Mutating a minibinder against a DUF1415 domain-containing protein

The target was a DUF1415 domain-containing protein from Pseudomonadota, with the sequence: MLDKKIVIQQTQCWLDKFIIALNICPFASKERDKGSIRFFVDENSNLANVLENFVLECERLDQNDEIETTLFILGAMAEDFEDYLDFLDIANQLLISQGYEGVYQLASFHPQYMFAESEKDEAANYTNRSPYPMLHIIREESLEKALLTYPNPELIPENNIALCRKMGVEKTQAILSACLASS

The starting design was a 65-residue minibinder: RPADLSSSERRRRLREFFDDVLEDPELRERWEYYDENPDLADSPEAKEFYRRFAALMRRKLAERR

All structures and outcomes described here were computed, and none was tested experimentally.

In the first round, introducing R58K into helix 3 of the binder kept its predicted affinity for the target. Arginine had formed salt bridges with target D86 and D89 and lain against D89 and I90, and lysine did the same. Either long, positive side chain seemed to suit this acidic patch. With nothing gained, the starting sequence remained the working design.

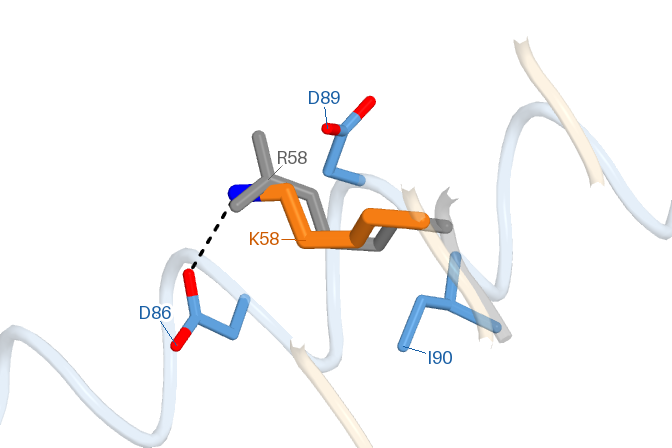
R58K beside target D86, D89 and I90, with the old side chain in gray, the new one in orange and target residues in blue. Throughout, dashed lines are the polar contacts of just the one model drawn; the description keeps to bonds found in a majority of the models.

The second round introduced D4S and E23A, which left predicted binding intact. Binder D4, in the N-terminal loop, had only grazed target G99, and serine made no lasting contact. Position 23, in helix 1, did not engage the target with either side chain. These acidic residues apparently contributed little, and the mutations were not kept.

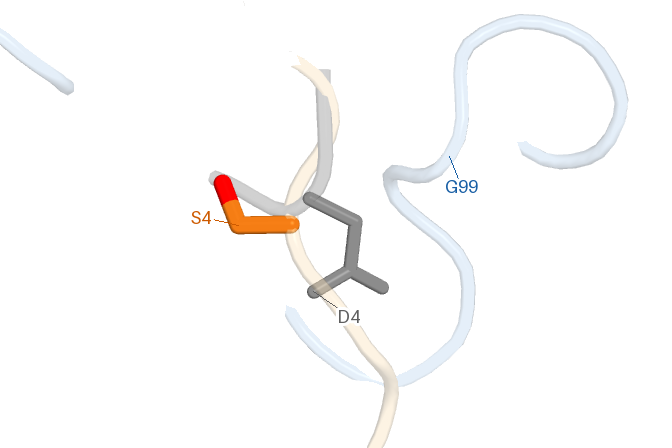
D4S near target G99.

In round three, the Y50Q variant was predicted to gain affinity. The tyrosine, in helix 3, had rested against target S45 and N46, whereas glutamine hydrogen-bonded to the backbone of target L47. Binder P2 also settled against target G99. A slim, flexible amide may have suited this polar loop and helix end better than a bulky ring. Y50Q entered the working design.

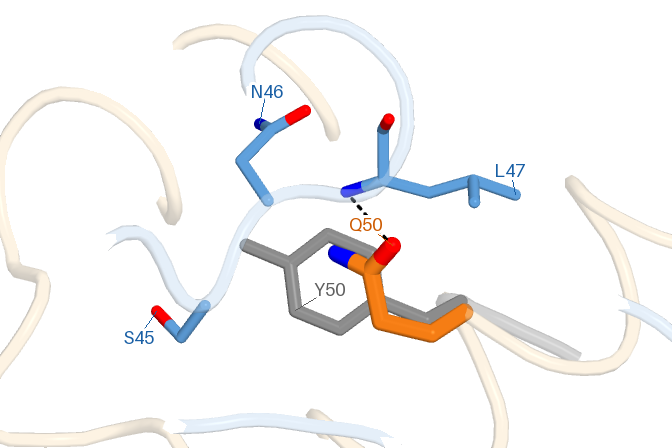
Y50Q with target S45, N46 and L47.

When F18Y was applied to helix 1 in round four, predicted binding went down. Phenylalanine had packed against target A48 and L51. Tyrosine stayed on A48 and hydrogen-bonded to its backbone, but left L51. Binder L14 also lost contact with target V55, and binder W31 lost its hydrogen bond and packing with target N46. In these surroundings, accommodating the hydroxyl seemed to cost more than its bond returned, and F18 was retained.

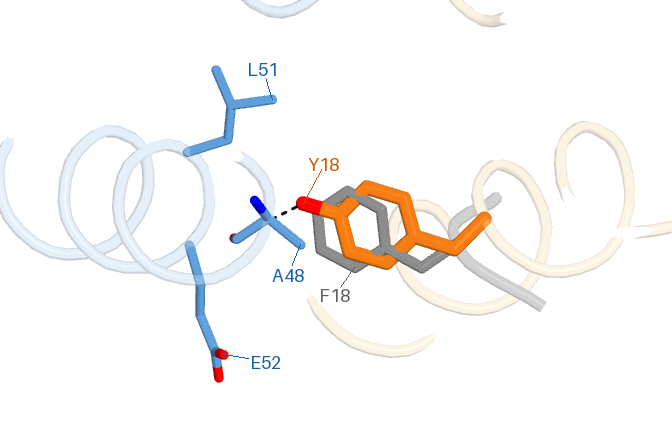
F18Y with target A48, L51 and E52.

When R1K and R13H were introduced in round five, predicted binding stayed about the same. Neither residue at the binder's N-terminus held a steady contact. R13, in helix 1, had hydrogen-bonded to the backbone of target S97, while the shorter histidine merely brushed Q98. Binder Q50 gained packing on target L47, and binder R58 lost packing on target D86. The bond to S97 thus appeared dispensable, but the working design was left unchanged.

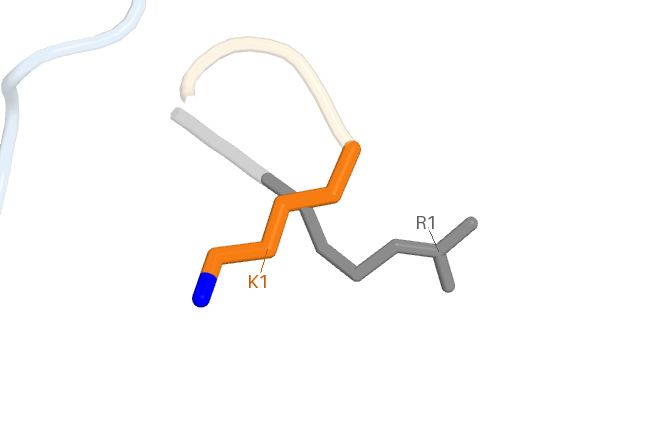
R1K, with no target residue near enough to be drawn.

Round six combined R1E and L5Q in the N-terminal loop, and computationally this binder compared unfavorably with the working design. Position 1 again had no steady partner, but L5 had packed against target Q98, and glutamine did not. Binder P2 left target G99, and binder R58 lost packing on target D86 and D89. A new salt bridge from binder R10 to target E59, and new packing of binder R11 on target L56, did not compensate. Losing the leucine may have loosened the loop, although adding negative charge near an acidic target could also have hurt. Both mutations were dropped.

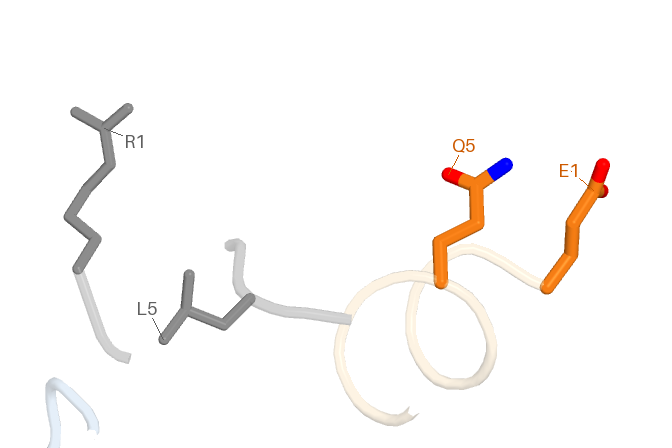
R1E and L5Q, with the old binder overlaid on the new pose and no target residue near enough to be drawn.

In round seven, introducing P2I and R10K lowered the binder's predicted affinity. The loop proline had nestled against target G99, Y100 and V103, whereas isoleucine found no stable contact. R10, in helix 1, had packed on target Q98 and Y100 and hydrogen-bonded to Y100 and the Q98 backbone; lysine only leaned on E59. Binder R11 reached target L56, but binder W31 and F53 lost target N46 and L47, respectively. Proline's rigidity and arginine's broad, hydrogen-bonding guanidinium group could each have mattered, and the paired change could not separate them. Neither mutation was carried forward.

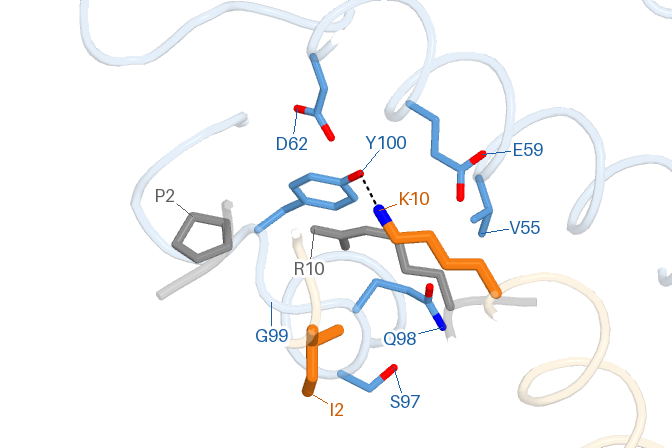
R10K and P2I, with target residues including E59, Q98, G99 and Y100.

Round eight introduced A62F near the end of helix 3, which reduced predicted binding. Like alanine, phenylalanine scarcely reached target Q93, so the larger ring added no useful packing. Binder F53 lost its packing on target L47, and binder R58 its packing on target D89, but the contacts at position 62 did not explain why. Alanine was kept.

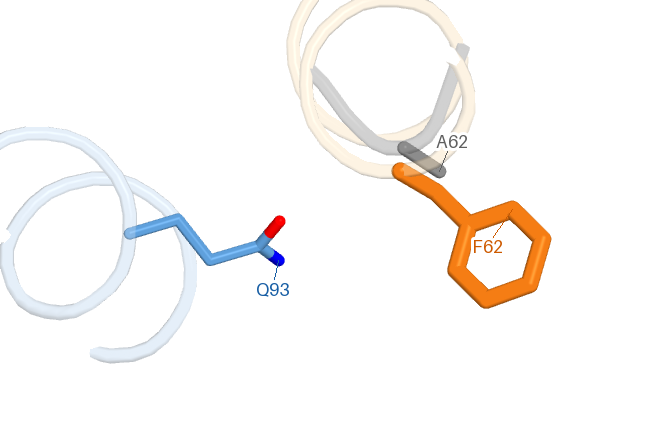
A62F near target Q93.

In round nine, the variant carrying A3S and W31H was predicted to gain affinity. The loop alanine had made no steady contact, and serine lightly touched target G99. In helix 2, histidine preserved the hydrogen bond that tryptophan had made to target N46, while giving up its packing on N46 and A48. Binder P2 lost packing on target G99, as did binder F53 on target L47. A smaller, more polar ring may have suited the asparagine, but the contacts offered no clear explanation, and neither mutation was tested alone. Both joined the working design.

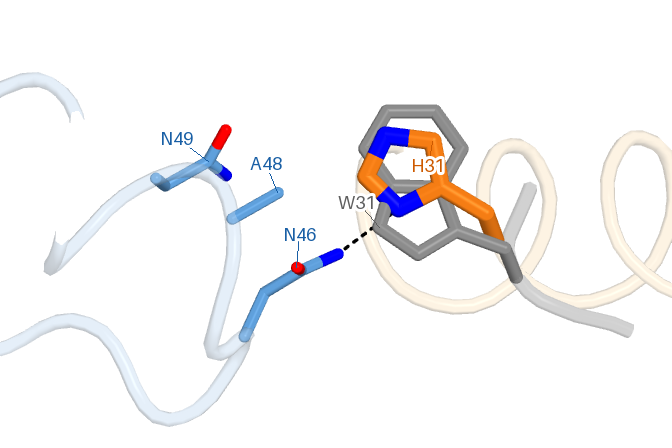
W31H with target N46, A48 and N49.

When F18Y and M57F were applied together in round ten, predicted binding fell sharply. Tyrosine again left target L51 and stayed on A48, this time hydrogen-bonding to the backbones of A48 and E52. M57, in helix 3, had spanned target L47, A48, L51 and I90, but phenylalanine reached only L51 and I90. Both mutations thinned the packing on this hydrophobic patch, which the polar bonds apparently could not offset. The pair was rejected.

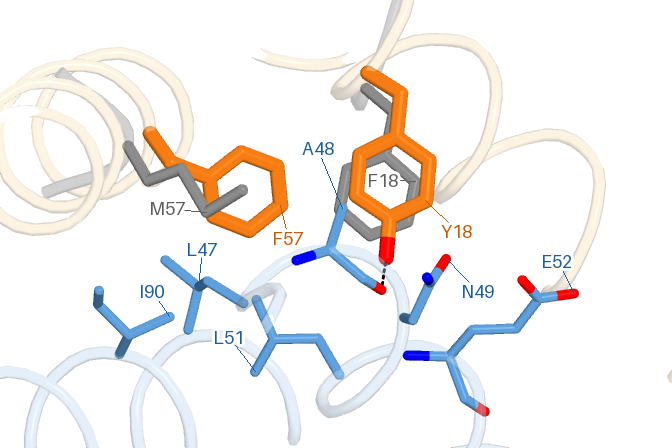
M57F and F18Y, with target residues including L47, A48, L51, E52 and I90.

When R58K was introduced into the updated working design in round eleven, predicted binding stayed about level. Lysine preserved the salt bridges to target D86 and D89 and the packing on D89 and I90, losing only the packing on D86. Charge seemed to matter more here than exact shape, and arginine stayed.

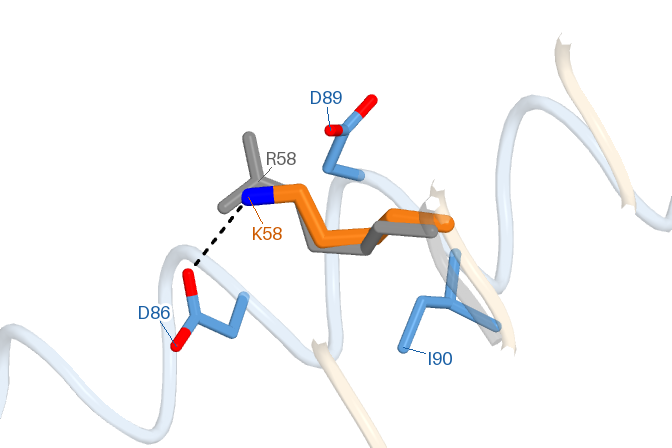
R58K with target D86, D89 and I90.

Round twelve tested M57F alone, and computationally this binder bound far less favorably than the working design. The ring again held target L51 and I90 but gave up L47 and A48. Binder L61 lost target I90, and new packing of binder F17 on target S97 and binder F53 on target L47 did not make up the deficit. Flexible methionine probably followed this uneven surface in a way that a rigid ring could not. M57F was therefore sufficient for a large predicted loss like that of round ten, and it was discarded.

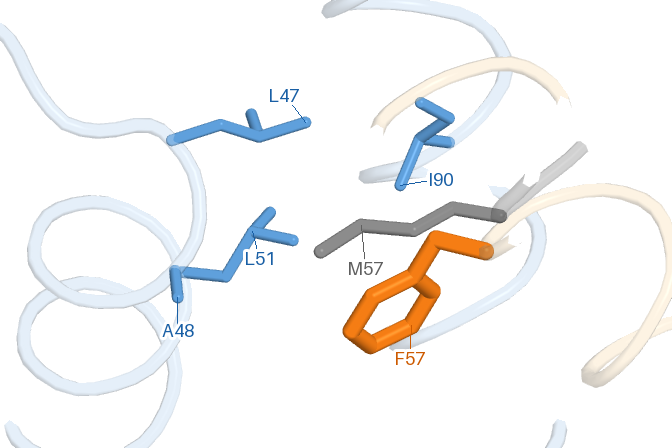
M57F with target L47, A48, L51 and I90.

In round thirteen, introducing F18V and R65Y lowered predicted affinity. Valine barely reached target A48 and lost the contact that phenylalanine had made with L51. At the binder's C-terminus, arginine had hydrogen-bonded to target Q93, while tyrosine only skimmed S97. Binder S3 gained packing on target G99. Valine was plausibly too short for its site, though the lost terminal bond may have shared the blame. Neither mutation was kept.

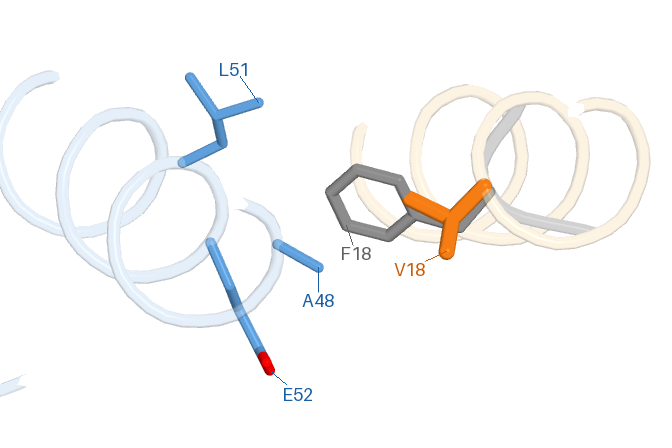
F18V with target A48, L51 and E52.

Round fourteen introduced F18Y with F53L, which raised predicted binding. Tyrosine once more traded contact with target L51 for a hydrogen bond to the A48 backbone, while still packing on A48. F53, in helix 3, had also rested on A48, whereas leucine only just touched target L47. Binder S7 lost its hydrogen bond to target E59. Since the same tyrosine bond had accompanied a loss in round four, its value seemed to depend on its surroundings, and the smaller leucine may have relieved crowding around A48. However, F53L was never tested alone, and A3S and W31H had been added in the meantime. Both mutations entered the working design.

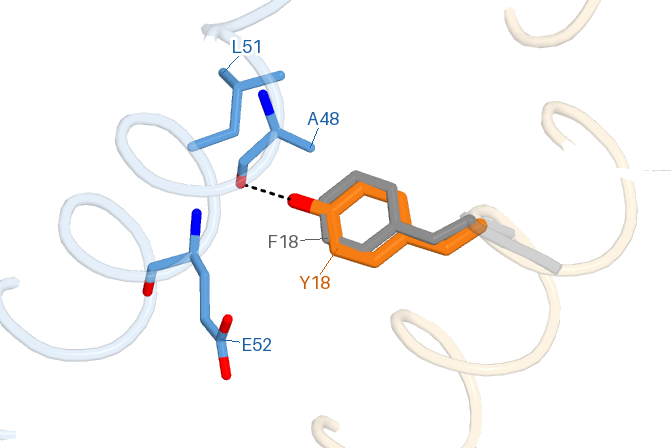
F18Y with target A48, L51 and E52.

In round fifteen, the R58K variant was predicted to keep the affinity of the working design. Lysine reproduced arginine's salt bridges to target D86 and D89 and its packing on D86, D89 and I90. The two residues again appeared interchangeable, and arginine was retained.

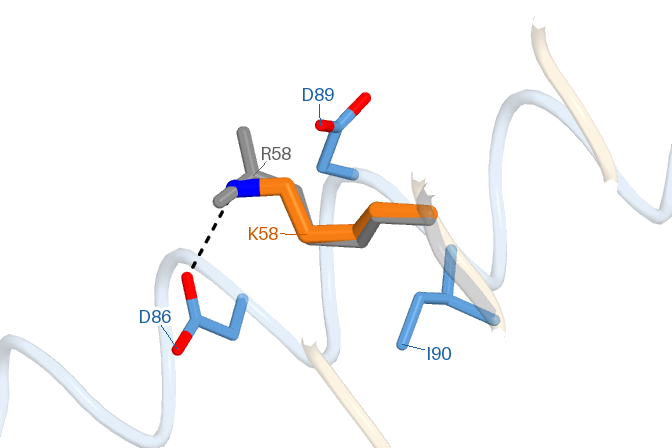
R58K with target D86, D89 and I90.

The best design overall carried A3S, F18Y, W31H, Y50Q and F53L. It was predicted to bind far better than the starting design, through a confidently modelled interface, and its sequence was: RPSDLSSSERRRRLREFYDDVLEDPELRERHEYYDENPDLADSPEAKEFQRRLAALMRRKLAERR

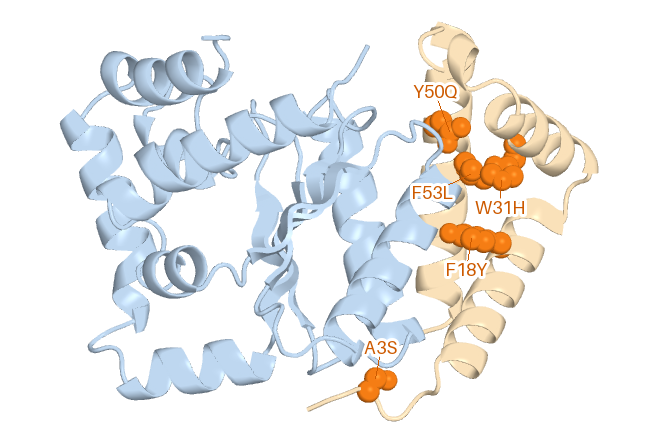
The whole final complex, with the target in pale blue, the binder in pale orange and side chains that differ from the start as orange spheres.

The predictions favored a binder that covered the target's hydrophobic patch of L47, A48, L51 and I90 with a flexible methionine at position 57, flanked by binder L14 on target L94 and binder L61 on target I90. At the polar edge of that patch, they favored glutamine at position 50, bonded to the target's L47 backbone, and the best design also paired binder H31 and D35 with target N46 and N49. Position 18 appeared to need an aromatic ring against target A48, with tyrosine favored only in the design that also had leucine at position 53.

The target's acidic residues were met by positive side chains: arginine or lysine at position 58 for D86 and D89, binder R51 for D83, and binder R10 for E59 and D62. R10 also hydrogen-bonded to target Q98 and Y100, and the predictions supported keeping it along with binder P2 and L5, though each was changed only as part of a pair. Binder positions 4, 13 and 23 tolerated the substitutions tried. The predictions argued most strongly against phenylalanine at position 57, and also against phenylalanine at position 62 and, less certainly, a short side chain at position 18.